User: The target is a YodL-like protein from Bacillota.

Target sequence: MRGIELKNGCIFYYGNPSGYVEDGTAIVDSMFQNEEFSQWLGNRKLTAKWTEGVFERLSKEGVLLINNEIPVPLKDCRIWQLRADISPECKFIGYEELKENFGEPDKNNYELVYEGEIETNDLESIYTKFNLNHPNGFAGHSLSMSDVVELYDDNGSEFYYVDRFGFKEVNFEQQNQIQDMDMSI

Starting binder sequence: SDEAMIDRFLEEAKAFSPEIEKLFEEMLAELREIVRKLRAGELTKREYRKQARKLLKRYLKKLSASPDFDDDSKELFAPVARFTVKVAANN

Predicted structure:
């Protein structure tokens, strides 16, 4: 494959899967950053976001296999669990009960119990992996209600609260006094 | 095998200018060593991936500085880069 090509949402730099397009933005691996690539992106009116690790993730998913699907790069995973000193009333409850009685989840009340690569971005598959098995480097209890799953890459993080029947996307930021006061009771 | 694939890349590099061939030879010699360390358990997969990425970035920069690095030689770099990722994916 010669030159730089856009194929099924994936950008190839002389055959290397180098990036993908999302809403007019090109998420492109900084390893390939040069004048040729920058000009190519500019000519297509794509805003470049030069990012580490994109090549490796696209290569893991076998994005070089041609099909009709848009490639979706794998993200890394963190698992957060409530600290042992947090009130038992906050533990192992669903999202609606948490919100009604204690407010949104507060990262200050959590500790990191896993960080590593995963083979899928599918939350149900991730739940099965960490609920039924304890992979190396997993320091907490089996993945359960009240835990927070973080899927992240160089562009940011998505956070998912483990709810009674599925997941709830949450804004998992440090929150001031209200949540700390409720959680400390 | 990993050695057979690296030997195949070295053979393909013989088609290019002496400067480009030499750069591929140097890159592939370093790659062979970090692959050996990974297989021997001297590197974790995470350490290997970091070293492999650093190796690829350094040699892509060196190759790109040469006027002899043309479309054909750029096309050989692609399967070498993909091989570095596949090595860490295997058990």

Model: All structures and binding effects here are model predictions, so experiments might show something different.

User: Would V85P likely compromise the binder's hold on the target?

Model: Yes, the hold is predicted to weaken, so the starting design remains the template. V85, in the binder's fourth helix, rests against target F55 and S59. Proline makes no lasting contact, although binder R82 now leans on F55. Losing the valine's hydrophobic fit probably matters, and proline may also strain the helix.

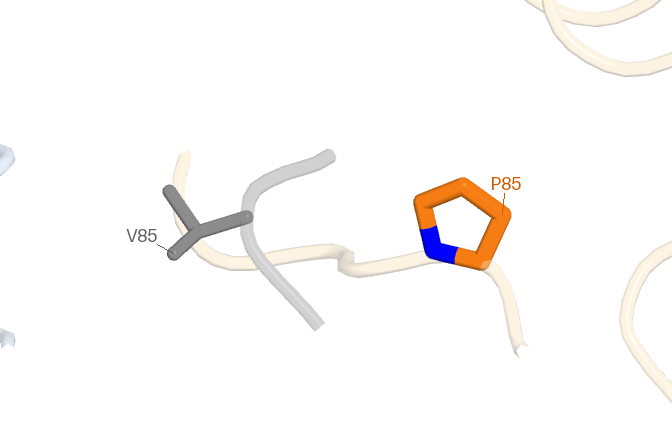
V85P is shown with the old binder laid onto the new pose, the old side chain gray and the new orange; target residues, blue in close-ups, are too distant to draw. These views use one predicted model apiece and draw its polar contacts as dashes; the description keeps to bonds found in a majority of the models.

User: Where does D72M stand relative to the template?

Model: About level in predicted binding, and the template stays. D72, also in helix 4, forms a salt bridge with target R2. Methionine finds no stable partner, and binder D71 loses its bridge to R2 too. These charge pairs seem to contribute little, perhaps because water competes for them.

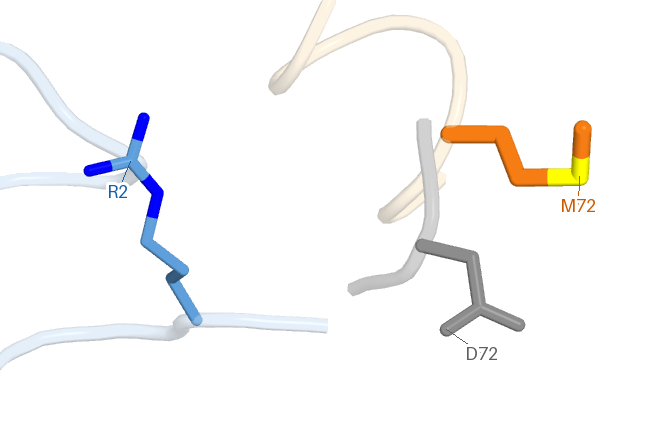
D72M is shown with target R2.

User: What verdict would you give D71E?

Model: Neutral; predicted binding is essentially flat, so D71 remains. This helix 4 aspartate pairs with target R2 and lies against target Y14. Glutamate carries the same charge on a longer side chain and preserves both interactions, which fits the outcome.

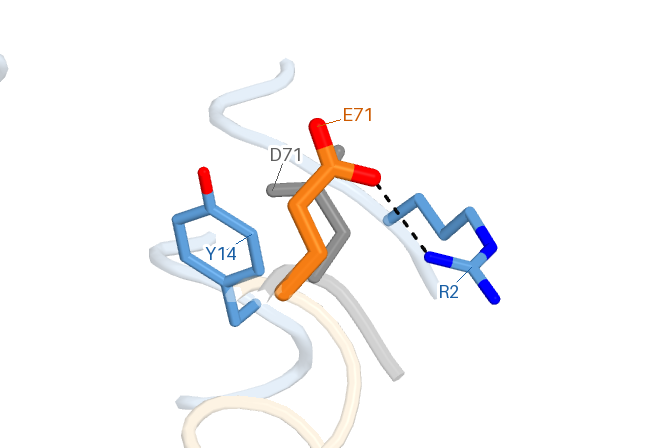
D71E is shown with target R2 and Y14.

User: Would D71S be likely to loosen the hold?

Model: Unlikely; the hold is predicted to tighten, and S71 enters the template. The small, neutral serine gives up the salt bridge and only grazes target R2 and Y14. The contacts don't explain the gain, but they suggest that the binder can do without an acid here.

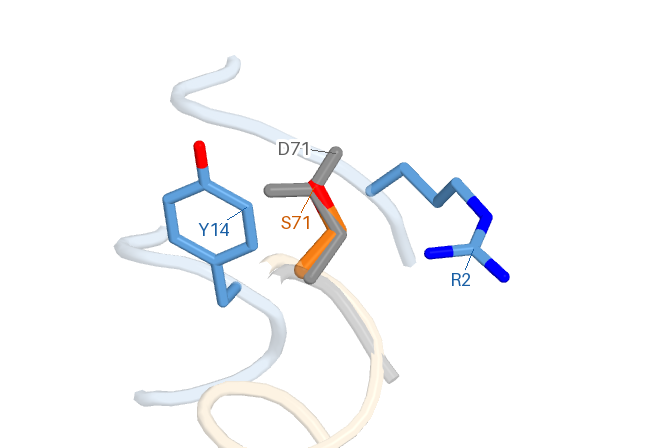
D71S is shown with target R2 and Y14.

User: How does A81P compare with this new template?

Model: It falls behind in predicted binding and is not kept. A81, in helix 4, touches target F55, while proline also reaches target N16 and F32. Binder A78 trades its contact with target G15 for one with Y14 and a backbone hydrogen bond to N16, and binder D72 loses its bridge to target R2. In this setting, the rearrangement may cost more than the wider contact earns.

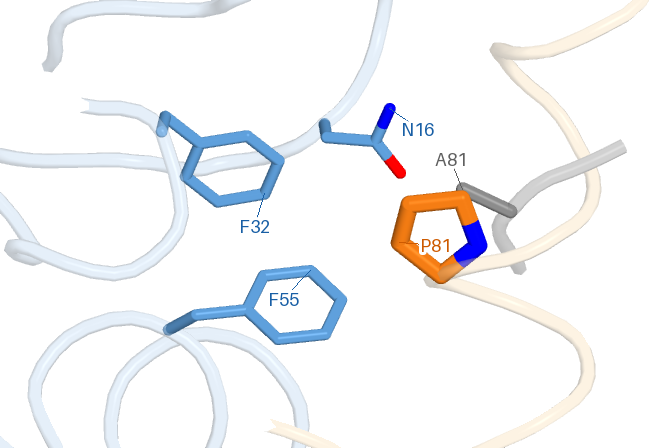
A81P is shown with target N16, F32 and F55.

User: What is your verdict on R53A?

Model: Strongly unfavourable; predicted binding drops sharply, so R53 stays. From helix 3, this arginine forms salt bridges with target D29, E52 and E56 and lies along the glutamates. Alanine is uncharged and too short to reach them. Binder R49 picks up target E56 and binder K57 hydrogen-bonds to target S30, but these apparently cannot replace an arginine seated in the acidic cluster.

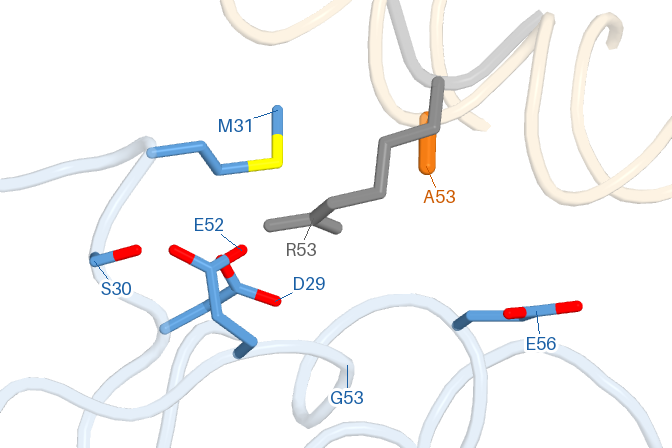
R53A is shown with target D29, S30, M31, E52, G53 and E56.

User: Is R82Q likely to compromise the hold?

Model: No, the predicted hold strengthens, and Q82 joins S71 in the template. R82, in helix 4, hydrogen-bonds to the backbone of target G15 and rests on target F55. Glutamine keeps both interactions and adds a hydrogen bond to target N16. Its shorter amide side chain, able to donate and accept hydrogen bonds, probably suits this polar spot better.

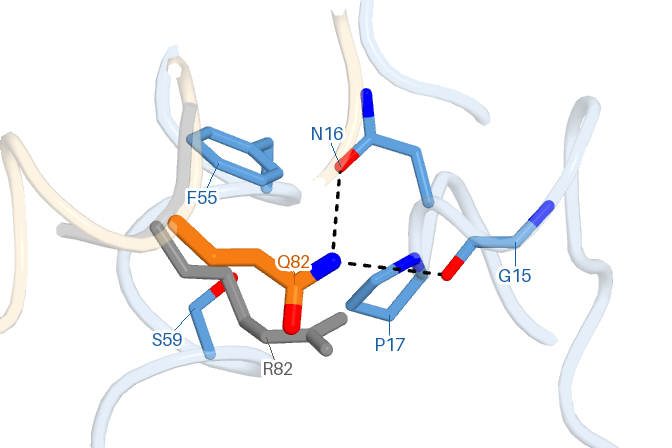
R82Q is shown with target G15, N16, P17, F55 and S59.

User: Where would you place F77I against the template?

Model: Far behind in predicted binding, so F77 is retained. Either side chain at this helix 4 position only brushes target N16, so direct contacts don't explain the drop. Elsewhere, binder E75 loses touch with target Y14, and binder V85 with target E56. The ring may help seat the helix in a way that the smaller, branched isoleucine cannot.

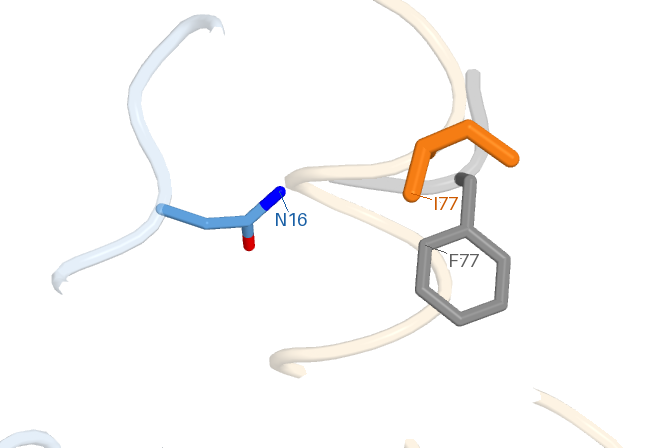
F77I is shown with target N16.

User: How would you judge L60F?

Model: Favourable; predicted binding rises, and F60 is carried forward with S71 and Q82. L60, in helix 3, sits against target M31 and F32. Phenylalanine leaves M31, keeps F32 and extends to target Y13 and N34. Binder S64 also gains a hydrogen bond to N34, and binder K74 now touches Y13. The broad ring probably fills this partly aromatic surface more fully.

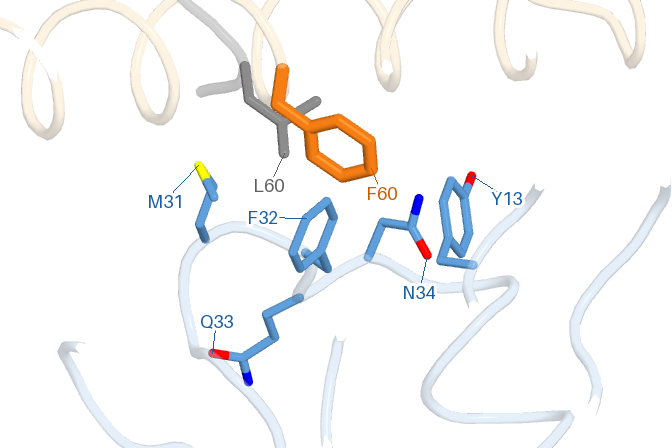
L60F is shown with target Y13, M31, F32, Q33 and N34.

User: Would V85K likely weaken the grip on the target?

Model: Yes, a weaker grip is predicted, and the template is unchanged. V85 now lies against target F55 and E56, whereas lysine touches only target S59 and forms no salt bridge with E56. Binder Q82 also loses its hydrogen bonds to target G15 and N16. A long, charged side chain seems a poor replacement for a compact hydrophobic one beside F55.

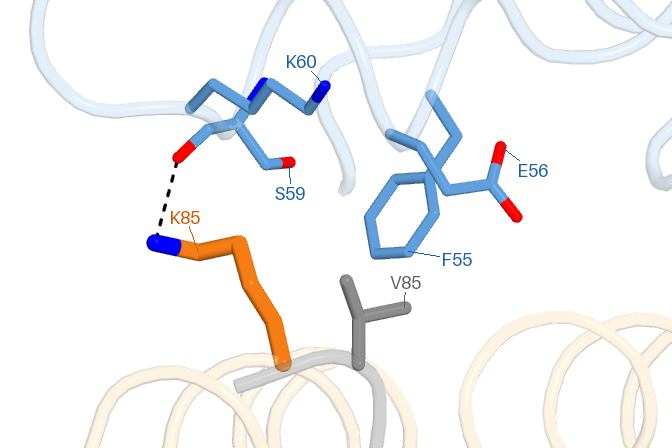
V85K is shown with target F55, E56, S59 and K60.

User: Where does the reversal S71D stand relative to the template?

Model: Roughly level in the predictions, so S71 stays. Serine here touches target R2; aspartate restores the salt bridge and both contacts and hydrogen-bonds to target Y14. Binder R46 gains contacts with target E115 and Y152, while binder K74 and E75 lose theirs with target Y13 and Y14, respectively. Serine's earlier advantage does not recur, so it may depend on the surrounding sequence.

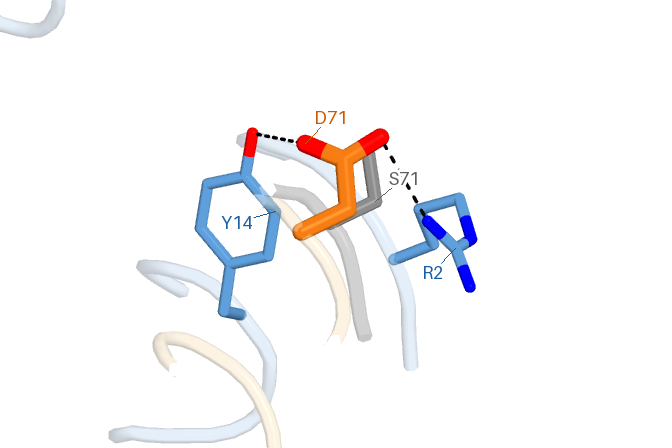
S71D is shown with target R2 and Y14.

User: What verdict does A81P get on the current template?

Model: Neutral; predicted binding hardly moves, and A81 remains. Proline keeps alanine's contact with target F55 and adds target F32. As before, binder A78 leaves target G15 and hydrogen-bonds to N16, while binder D72 loses its bridge to target R2. Binder K57 gains target S30, and binder K74 loses target Y13. The template now contains F60 and Q82, but the contacts don't reveal why proline is better tolerated.

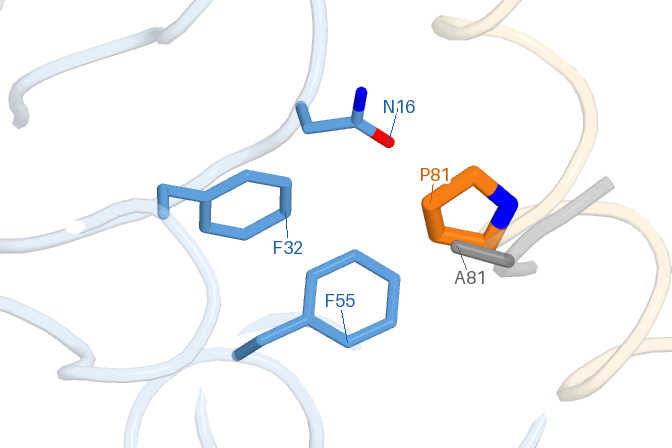
A81P is shown with target N16, F32 and F55.

User: Would R46F likely compromise the hold?

Model: Unlikely; the predicted hold stays much the same, and the template keeps R46. This helix 3 arginine forms a salt bridge with target E115, while phenylalanine settles on no target residue. That bridge appears dispensable.

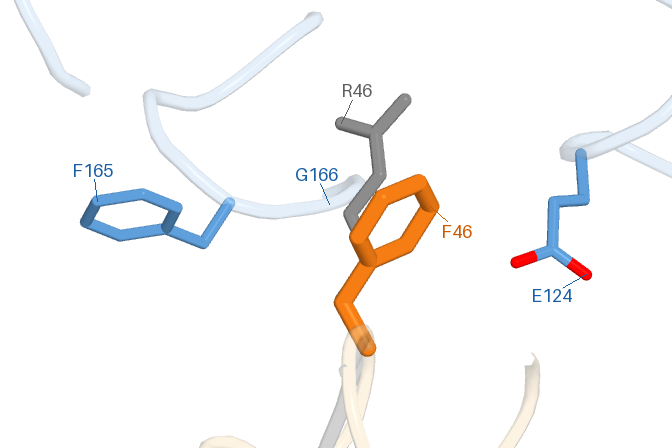
R46F is shown with target E124, F165 and G166, the old binder laid onto the new pose.

User: How does R53F stand against the template?

Model: Far behind in predicted binding, so it is dropped. Arginine's salt bridges to target D29, E52 and E56 vanish, and the ring lies against target F55, E56 and S59 as the binder shifts position. Binder K74 gains a hydrogen bond to target Y13, but binder R49, L56 and F60 lose target E117, M31 and N34, respectively. Taken with R53A, this suggests that the site needs positive charge, which bulk cannot replace.

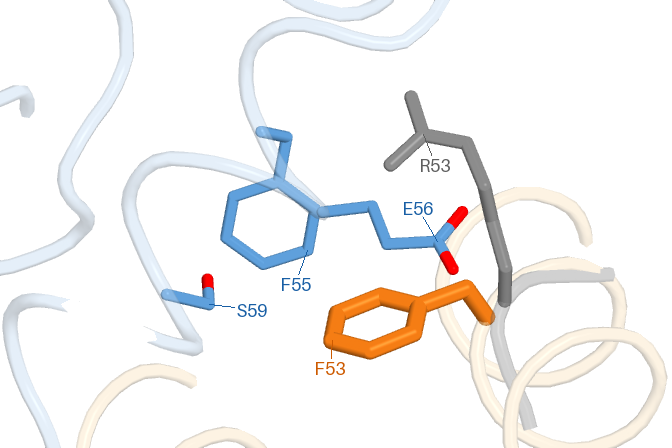
R53F is shown with target F55, E56 and S59, the old binder laid onto the new pose.

User: What verdict would you give K74F?

Model: Strongly unfavourable; predicted binding falls steeply, and K74 stays. This helix 4 lysine lies along target Y13 and Y14, with its charged tip paired to target E36. Phenylalanine keeps the tyrosine contacts but cannot form the salt bridge. Binder F60 and S64 also lose target N34, and binder Q82 its hydrogen bond to target N16. The bridge may hold this region in register, though the ring's bulk could also be disruptive.

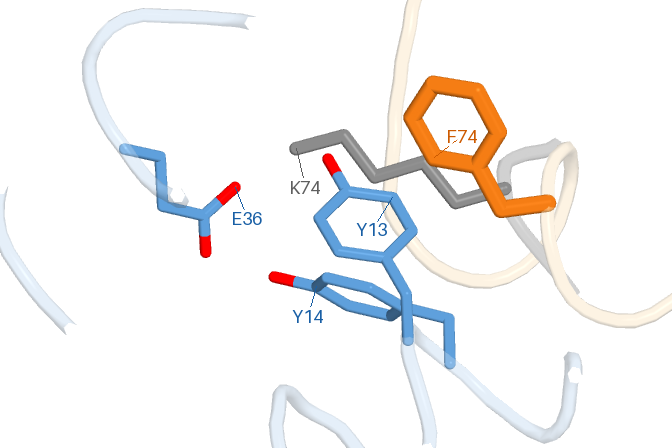
K74F is shown with target Y13, Y14 and E36.

User: Is V85A likely to loosen the binder's hold?

Model: Yes, a looser hold is predicted, so V85 stays. Alanine still touches target F55 but loses valine's contact with target E56. Binder K57 gains a hydrogen bond to target S30, while binder K74, E75 and A78 lose target Y13, Y14 and G15, respectively. With proline and lysine also behind, valine seems to offer a useful size and shape here.

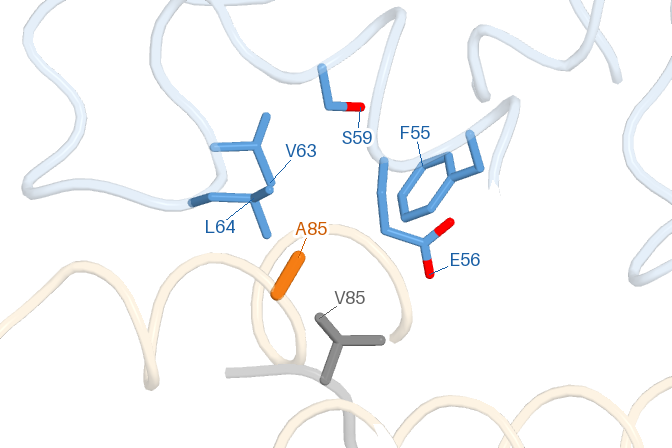
V85A is shown with target F55, E56, S59, V63 and L64.

User: Which design comes out best overall?

Model: The template carrying L60F, D71S and R82Q. It is predicted to bind far better than the starting design, and its interface is modelled with confidence.

Final binder sequence: SDEAMIDRFLEEAKAFSPEIEKLFEEMLAELREIVRKLRAGELTKREYRKQARKLLKRYFKKLSASPDFDSDSKELFAPVAQFTVKVAANN

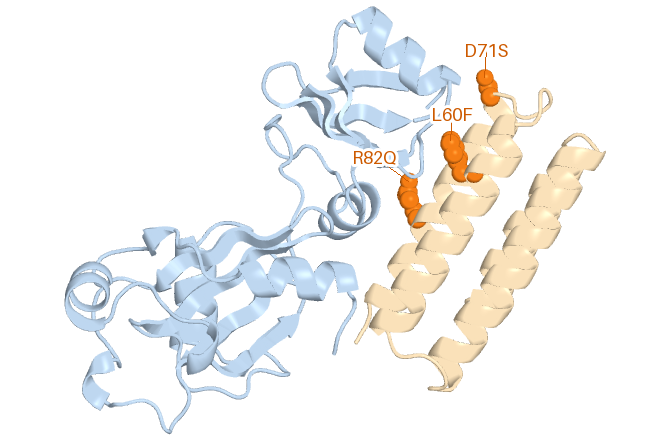
The whole final complex is shown with the target pale blue, the binder pale orange and the side chains that differ from the start as orange spheres.

User: What does this target want from a binder?

Model: The predictions favour long, positively charged side chains at binder positions 53 and 74: arginine for the target's acidic D29, E52 and E56, and lysine running past target Y13 and Y14 to E36. They favour phenylalanine at 60, against target Y13, F32 and N34, and at 77, which touches target F32 in the final model. Glutamine suits 82, hydrogen-bonding to target G15 and N16, and valine suits 85, beside target F55.

Salt bridges from binder positions 46, 71 and 72 appear optional, and serine at 71 does at least as well as aspartate. The predictions argue against swapping R53 or K74 for nonpolar residues, replacing F77 with isoleucine, or putting proline, lysine or alanine at 85. Proline at 81 is at best neutral, so alanine is the safer choice there.